# Interface edits in a minibinder against a Kurthia DUF86 protein

The site on the Kurthia DUF86 domain-containing protein posed a mixed chemical problem: hydrophobic side chains lay among acidic and basic ones, so a binder had to cover nonpolar surface while accommodating nearby charges. All structures and binding effects described here were computed, and none was measured experimentally.

Target sequence: MYFIDSKKITKNLVYMDSLLQTFETTDWKQDTVHELAAARIANVLIEAVIDVGNTLIDGFIMRDPGSYDDIIDILVDEKVVTPDMEAPLKALISHRRVLVRDILEVDIDALLATMNEVLPNLKQFKPSVEKFVERESGIVVTAFIPEGD

Starting 89-residue minibinder: SEDSEDSEDSAKARAIRAELRRKLEKTKKRYKKILDKLRAKFREKKKKASSAADKEAIDAELSKRMHAIFAEVNKEYAPLIEEAKRKMQ

The two are predicted to dock like this:
């Protein structure tokens, strides 16, 4: 059966909230172990945004993204997120290449500054996605949200 | 402990789901072309609009037309899903 697993989206969003709470309550500059953990959290948050975005794009038959930034543009165009979330989400995603490919080039101070700046918008991501799915679920439920077996 | 008999049943179910996915993707591809054209048309209308109220009305009309198209997609999906369910029984 070809269904979009809404439970997977929910698991991603809940995990993001958990990581954001951990991020807010920890001194990341205290040692190397904490700095590595902060970089891992940032990477997971970026990948979760991308994965949720691609899942929505596929499930609601949105236009094809040409880049990771274009995923954010599509989410704004389709009113999944508000226009004020565009720049913060793109700023976070801009760290993806360094975190994934150029790992020796990670600037932890720049990363933490970005994380602290975009934190309020990352907290808005889960409720924004949930509101969109609830609003649109009657239209594509059979293609997006699998019925429980 | 692993059960190889369950693995074979899982493989059969995966094959039926893969065929269903292929058929659904054909339908999705056709309607994606229609939706892309519709979105492009309304994006141009929105560029020409001069007020926030006009832009909201354009967005509302696009949403209505997209919802009608999604209803047609679901009508094509339903028999394909039912066929796959029968094959898995």
């Amino acid at each position: 059966m070809y269904f979009i697993d809404s439970k997977k989206i929910t698991k991603n969003l809940v995990y993001m909230d958990s990581l954001l709470q951990t991020f807010e309550t920890t001194d990341w500059k205290q040692d190397t172990v904490h700095e590595l953990a902060a970089a891992r959290i940032a990477n997971v948050l970026i990948e979760a945004v991308i994965d949720v975005g691609n899942t929505l794009i596929d499930g609601f038959i949105m236009r094809d993204p040409g880049s990771y930034d274009d995923i954010i543009d599509i989410l704004v165009d389709e009113k999944v997120v508000t226009p004020d979330m565009e720049a913060p989400l793109k700023a976070l995603i801009s760290h993806r290449r360094v975190l994934v490919r150029d790992i020796l080039e990670v600037d932890i101070d720049a990363l933490l500054a970005t994380m602290n700046e975009v934190l309020p918008n990352l907290k808005q991501f889960k409720p924004s996605v949930e509101k969109f799915v609830e609003r649109e679920s009657g239209i594509v439920v059979t293609a997006f949200i699998p019925e429980g077996d | 402990s692993e059960d190889s008999e369950d693995s074979e049943d899982s493989a059969k179910a995966r094959a039926i789901r893969a065929e269903l996915r292929r058929k659904l993707e054909k339908t999705k591809k056709r309607y994606k072309k229609i939706l892309d054209k519709l979105r492009a048309k309304f994006r141009e209308k929105k560029k020409k609009a001069s007020s926030a109220a006009d832009k909201e009305a354009i967005d509302a009309e696009l949403s209505k037309r997209m919802h009608a198209i999604f209803a047609e997609v679901n009508k094509e999906y339903a028999p394909l899903i039912e066929e796959a369910k029968r094959k898995m029984q």

The binder met the target with two helices. Each mutant was built on and compared with the baseline, the best design up to that point. Residues belong to the binder unless identified as the target's.

## Contacts along both helices

The first mutant combined K28L, L35F, R39V and D59E. Lys28 and Arg39 had hydrogen-bonded to the target backbone, Lys28 and Leu35 had touched target Ile61, and Arg39 and Asp59 had paired with target Glu78 and Lys79, respectively. The combination was predicted to be strongly deleterious. No reliable binding arrangement emerged, plausibly because leucine and valine side chains cannot supply those hydrogen bonds.

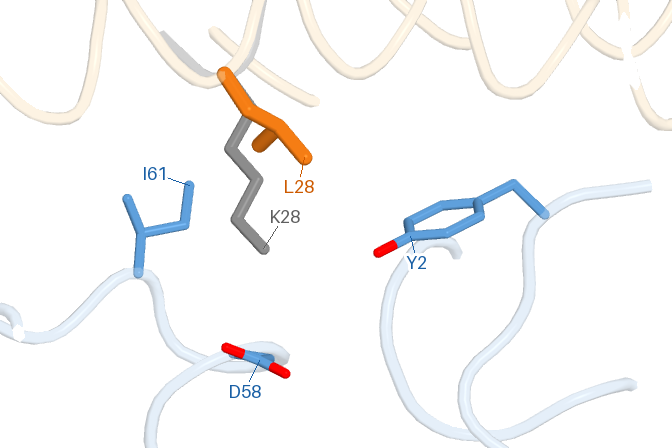
K28L overlaid on the baseline pose, with the old side chain in gray, the new in orange, and target Tyr2, Asp58 and Ile61 in blue. Dashes in these pictures mark polar contacts in a single prediction; the discussion ignores those that don't recur across predictions.

D36S and H67I replaced an aspartate that grazed target Arg63 and a histidine that hydrogen-bonded to target Glu136 and rested against target Ile139. The predicted effect was deleterious. Docking became uncertain, perhaps because isoleucine offered nonpolar bulk without the hydrogen bond.

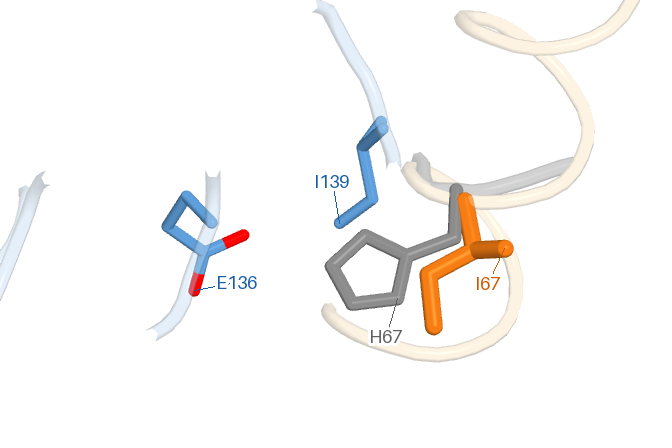
H67I overlaid on the baseline pose beside target Glu136 and Ile139.

L24I, K28M, K32I and N74K came next. Leu24 had contacted target Tyr2, both lysines had lain against target Ile61, Lys32 had paired with target Asp64, and Asn74 had brushed target Ile139 and Val140. This mutant was predicted to be strongly deleterious. Its placement was unresolved, and removing both lysines' charged tips may have contributed.

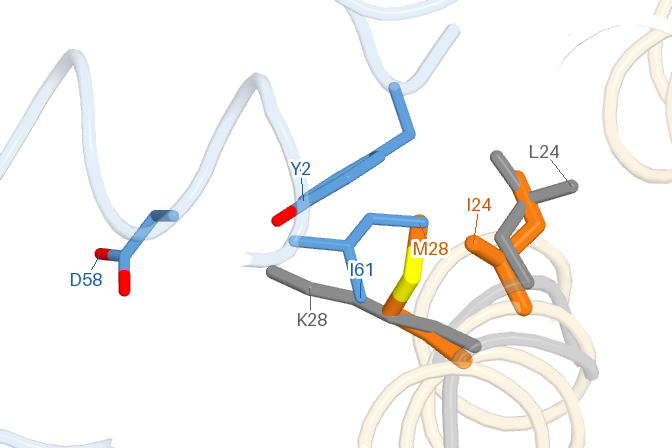
K28M and L24I overlaid on the baseline pose near target Tyr2, Asp58 and Ile61.

R17V and K32A changed Arg17, which lacked a steady target partner, and Lys32, which reached target Ile61, Arg63 and Asp64. Modelling rated the pair deleterious and gave no dependable complex. Alanine probably sacrificed both the salt bridge and the packing of the long lysine chain.

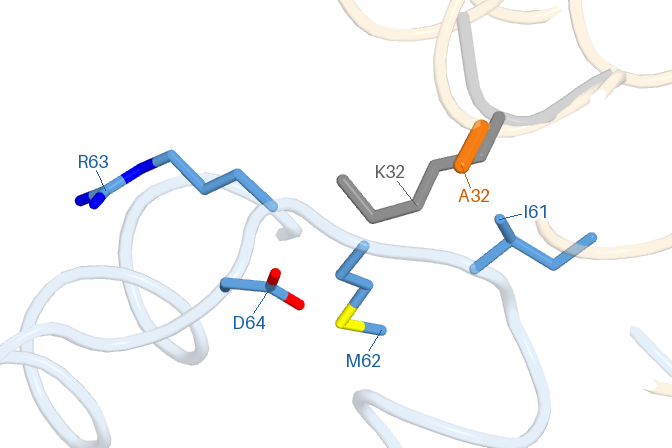
K32A with target Ile61, Arg63 and Asp64.

## The helix ends and aromatic contacts

Of the residues changed by R17M, L20E, L24V and M88L, only Leu24 had steadily touched the target, at Tyr2. The mutant was predicted to be roughly neutral and was not retained. In a shifted pose, Val24 met target Phe3, while Met17, Glu20 and Leu88 gathered around target Phe144. These new contacts apparently brought no net advantage.

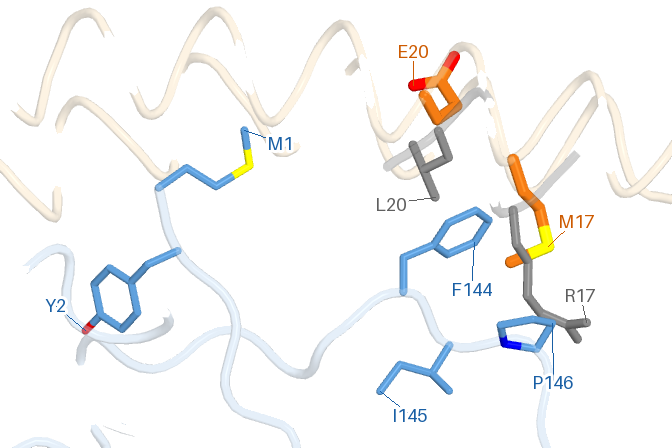
R17M and L20E with target Tyr2, Phe144 and Pro146.

L20F, F70V and N74R altered the noncontacting Leu20, the peripheral Asn74, and Phe70, which sat against target Phe60, Ile61 and Ile139. A strongly deleterious effect was predicted. The binder could not be placed reliably, possibly because valine was too short to fill the space left by the ring.

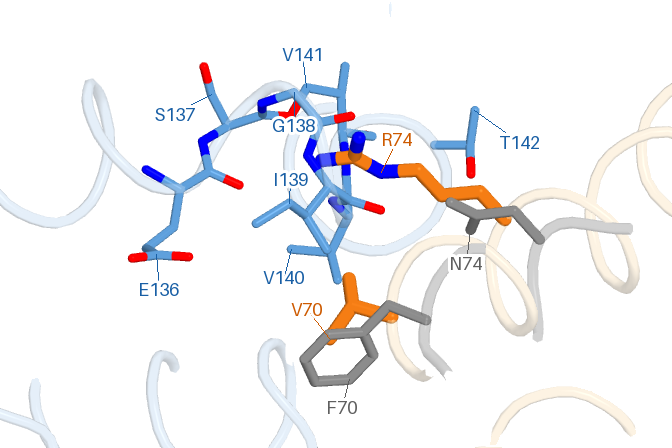
N74R and F70V overlaid on the baseline pose near target Glu136, Ile139 and Val140.

## Around target Glu78 and Lys79

E25R and R39Y replaced Glu25, which had no persistent target contact, and Arg39, which engaged the target's Ile61 backbone and Glu78 side chain. Together they were predicted to be strongly deleterious. No clear pose remained, consistent with tyrosine's inability to form arginine's salt bridge.

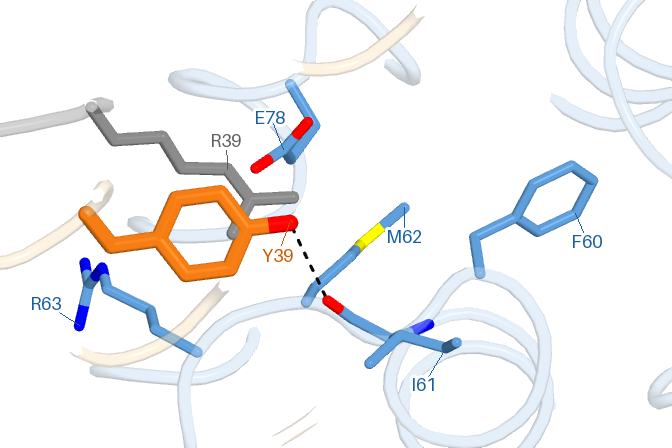
R39Y with target Ile61, Met62 and Glu78.

Arg39 changed again in the mutant L20F, R39E, M66L and Y77K. Met66 had skimmed target Glu78, whereas Leu20 and Tyr77 had no steady partners. The computed effect was strongly deleterious, with docking unresolved. Glutamate at position 39 may have repelled target Glu78, although the accompanying edits prevented firm attribution.

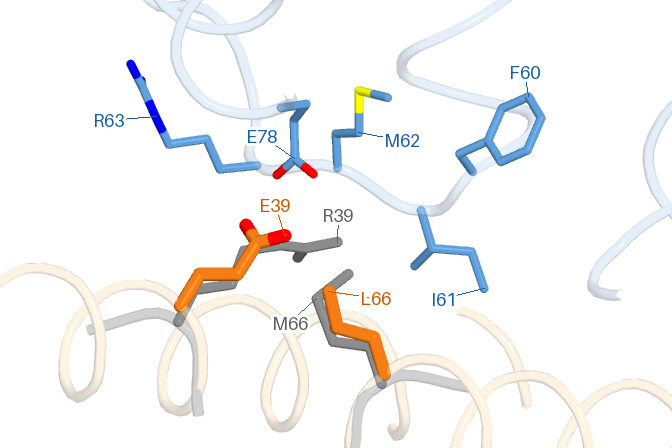
R39E and M66L overlaid on the baseline pose near target Ile61 and Glu78.

D59E lengthened the salt-bridge partner of target Lys79, and H67Q replaced the histidine beside target Glu136 and Ile139. The pair was predicted to be deleterious. No trustworthy pose resulted, suggesting that preserving charge and polarity was insufficient when side-chain geometry changed.

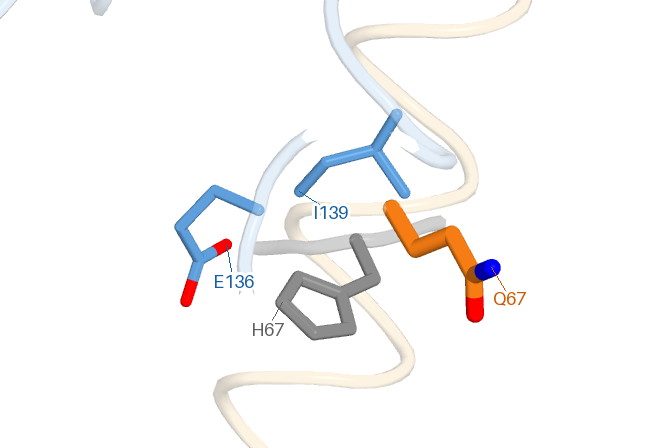
H67Q with target Glu136 and Ile139.

## The hydrophobic patch and its borders

R17Y, F42L and N74A affected two residues without steady target contacts, along with Asn74 at the edge of target Ile139 and Val140. These edits were predicted to be beneficial, and all three entered the baseline. Tyr17 lay against target Phe144, Ala74 grazed target Tyr2, and Leu42 made no lasting contact. Aromatic packing may have helped, but no edit was tested alone.

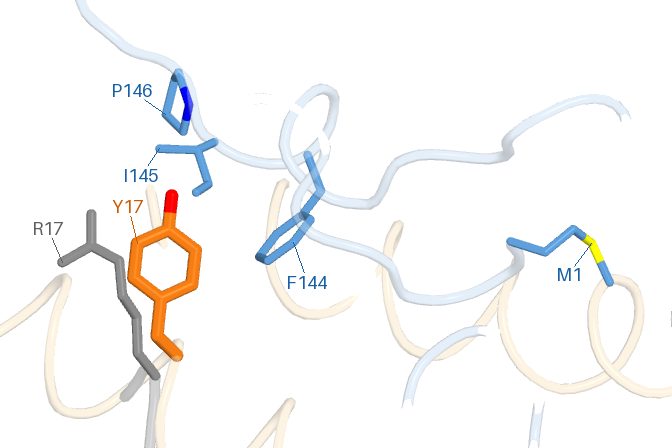
R17Y with target Met1, Phe144 and Pro146.

The next mutant carried D36N, S51G and F70M. Asp36 had brushed target Met62 and Arg63, Ser51 occupied a noncontacting loop, and Phe70 now touched target Tyr2, Phe60 and Ile61. The predicted result was deleterious. Met70 contacted target Phe3 instead, and Tyr77 lost its packing against target Tyr2, suggesting poorer coverage of the patch in this combination.

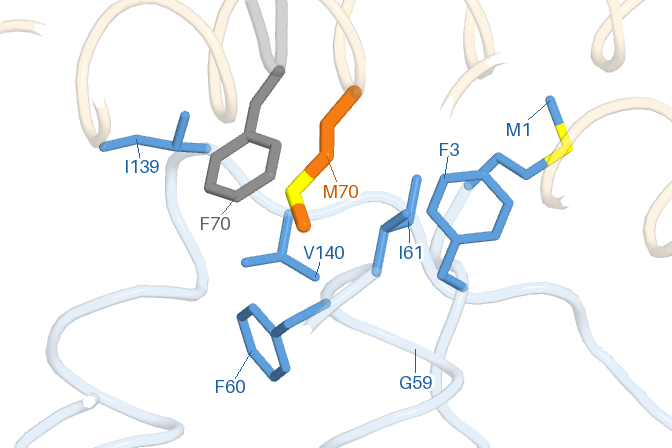
F70M with target Phe3, Phe60 and Ile61.

L20Q, L24P, L35V and D36H removed leucines that touched target Phe144, Phe3 and Ile61, respectively, and changed the marginal Asp36. Modelling indicated a strongly deleterious effect and no settled pose. Proline probably disturbed the first helix, compounding the loss of nonpolar bulk.

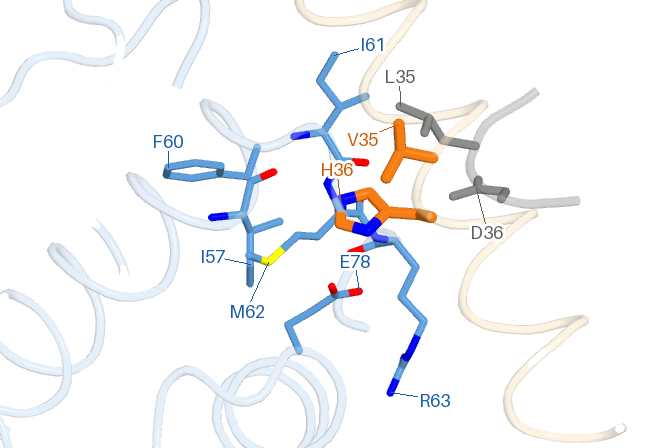
D36H and L35V overlaid on the baseline pose near target Ile61, Met62 and Arg63.

Y17R and F70M replaced the tyrosine on target Phe144 and the phenylalanine on target Tyr2, Phe60 and Ile61. This pairing was predicted to be strongly deleterious. The complex was poorly defined, perhaps because both aromatic contacts were given up together.

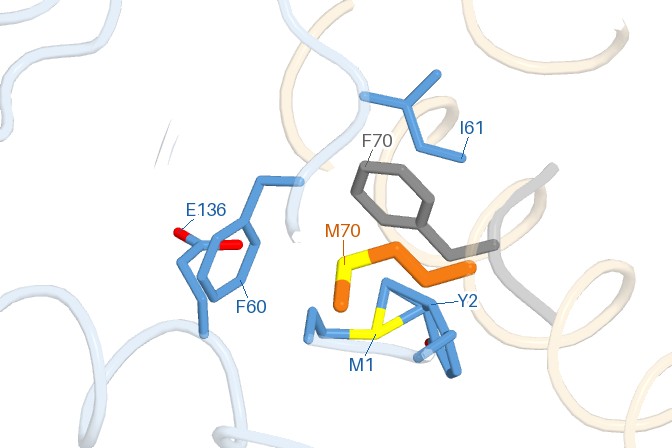
F70M overlaid on the baseline pose near target Tyr2, Phe60 and Ile61.

## Target Ile61 and the surrounding acids

K28A, R39Q, R43S and A71G were tested together. Lys28 had formed a salt bridge with target Asp58, both arginines had paired with target Glu78, and Ala71 had no steady partner. The prediction was strongly deleterious. No reliable complex formed in the model, plausibly reflecting the loss of positive charge opposite these acids.

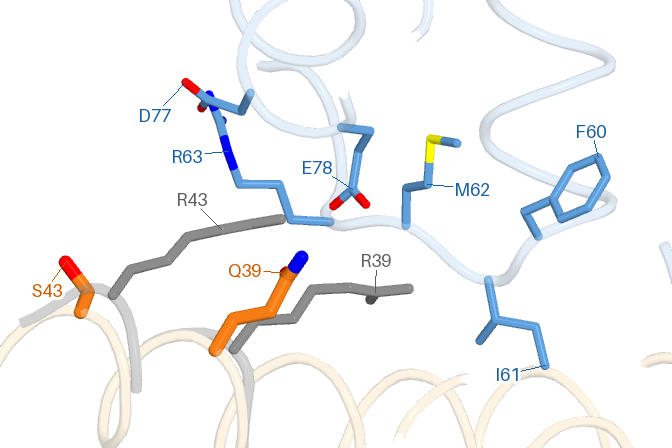
R39Q and R43S overlaid on the baseline pose near target Ile61, Asp77 and Glu78.

L35I and A74Q changed the leucine against target Ile61 and the alanine just reaching target Tyr2. They were predicted to be strongly deleterious. With docking uncertain, contacts offered no explanation, though isoleucine's branching or glutamine's bulk might have fitted poorly.

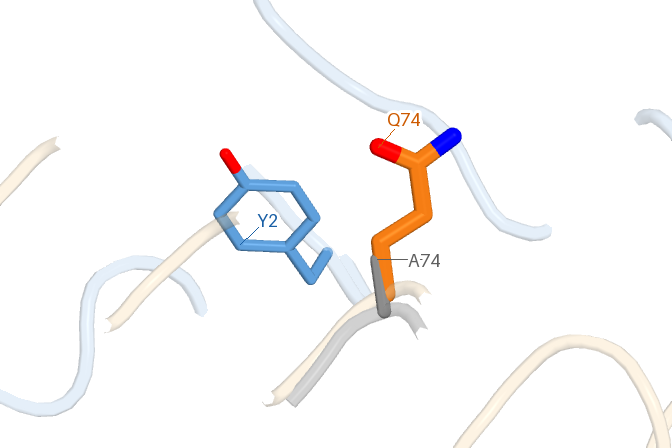
A74Q overlaid on the baseline pose beside target Tyr2.

L24Q, E25S, T27V and F70M followed. Leu24 had touched target Phe3, Glu25 had sat near the like-charged target Asp58, Thr27 had lacked a partner, and Phe70 had covered target Tyr2, Phe60 and Ile61. The mutant was predicted to be beneficial and became the baseline. The pose shifted, with Met70 spanning target Phe3, Phe60 and Ile61, and His67 packing against target Glu136. Ser25 may have relieved repulsion. Given the earlier F70M mutants, methionine's value seemed to depend on the accompanying edits.

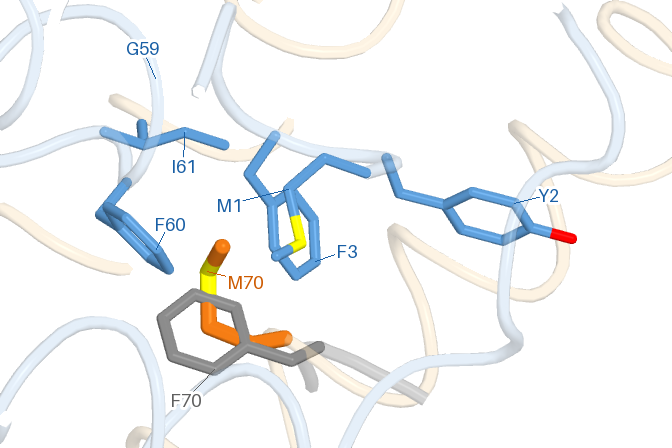
F70M with target Tyr2, Phe3, Phe60 and Ile61.

## The face of the second helix

In the mutant R21I, D36I, Y77D and A78N, the main contact residue replaced was Tyr77, which lay on target Tyr2 and Phe3. The others had touched the target lightly at most. A strongly deleterious outcome was predicted. The binder shifted, Asp77 only grazed the target, and Met70 left target Phe60. Ile36 gained packing on target Arg63, but this probably could not offset placing a carboxylate by the aromatic patch.

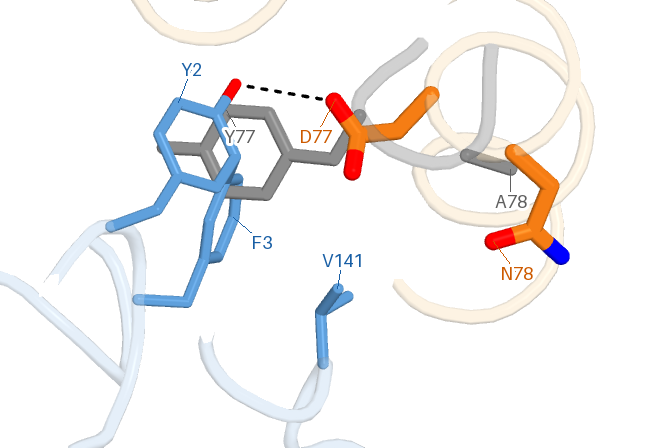
Y77D and A78N with target Tyr2, Phe3 and Val141.

R21N and M66K replaced the noncontacting Arg21 and the methionine bordering target Glu78. Their predicted effect was beneficial, and both were carried forward. Lys66 formed a salt bridge with target Glu78, while Lys32 gained packing against target Arg63. The new charge pair was the likeliest explanation, although R21N could have contributed.

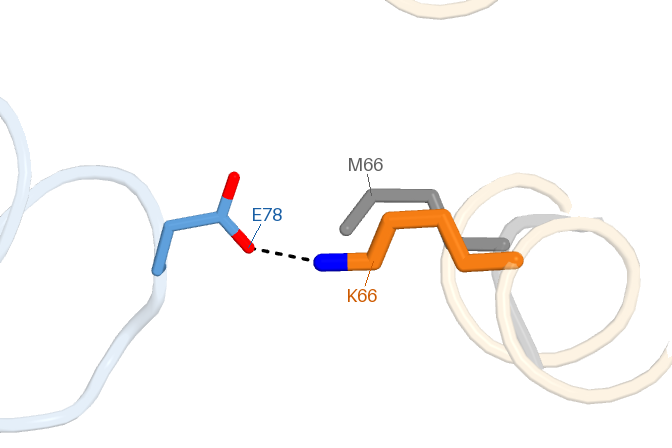
M66K with target Glu78.

A18S, V73L and A74Q altered the noncontacting Ala18, Val73 on target Phe3 and Ile61, and Ala74 on target Phe3. The set was predicted to be deleterious. In the shifted complex, Leu73 scarcely reached target Ile61, Gln74 met target Ile139, and Met70 lost target Phe60. The larger side chains may have displaced the helix.

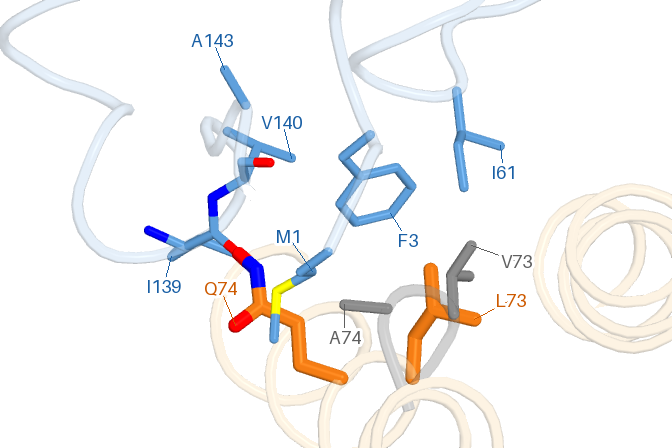
A74Q and V73L with target Phe3, Ile61 and Ile139.

## The complete interface

The best design was the baseline established by R21N and M66K, which also carried R17Y, L24Q, E25S, T27V, F42L, F70M and N74A. Relative to the start, these edits together were predicted to be strongly beneficial, and the interface was modelled with confidence.

Final sequence: SEDSEDSEDSAKARAIYAELNRKQSKVKKRYKKILDKLRAKLREKKKKASSAADKEAIDAELSKRKHAIMAEVAKEYAPLIEEAKRKMQ

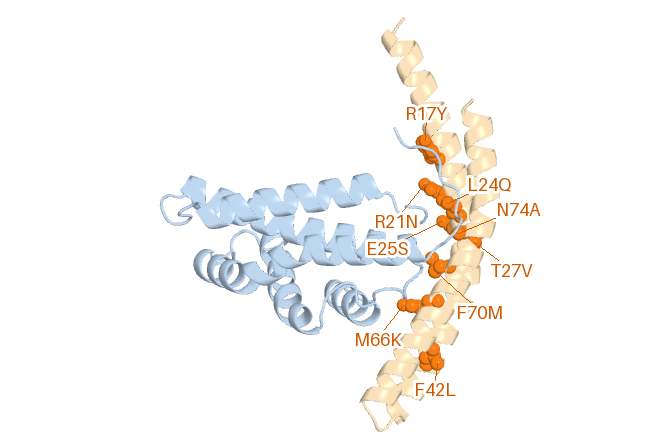
The final complex, with the target in pale blue, the binder in pale orange, and side chains differing from the start as orange spheres.

The predictions favored nonpolar coverage of target Phe3, Phe60 and Ile61, supplied by Leu35, Met70, the compact Val73 and Ala74, and the aromatic Tyr77. Around this patch they favored complementary charges: Lys28, Lys32 and Lys66 opposite target Asp58, Asp64 and Glu78, respectively, and Asp59 opposite target Lys79. Arg39 provided a hydrogen bond to the target's Ile61 backbone, and His67 provided one to target Glu136.

Because every mutant combined edits, preferences at single positions remained inferences. Within that limit, the predictions argued against removing the basic side chains at 28, 32 and 39, replacing Leu35 or His67, shortening position 70 to valine, enlarging positions 73 and 74, charging position 77, or introducing proline into the first helix.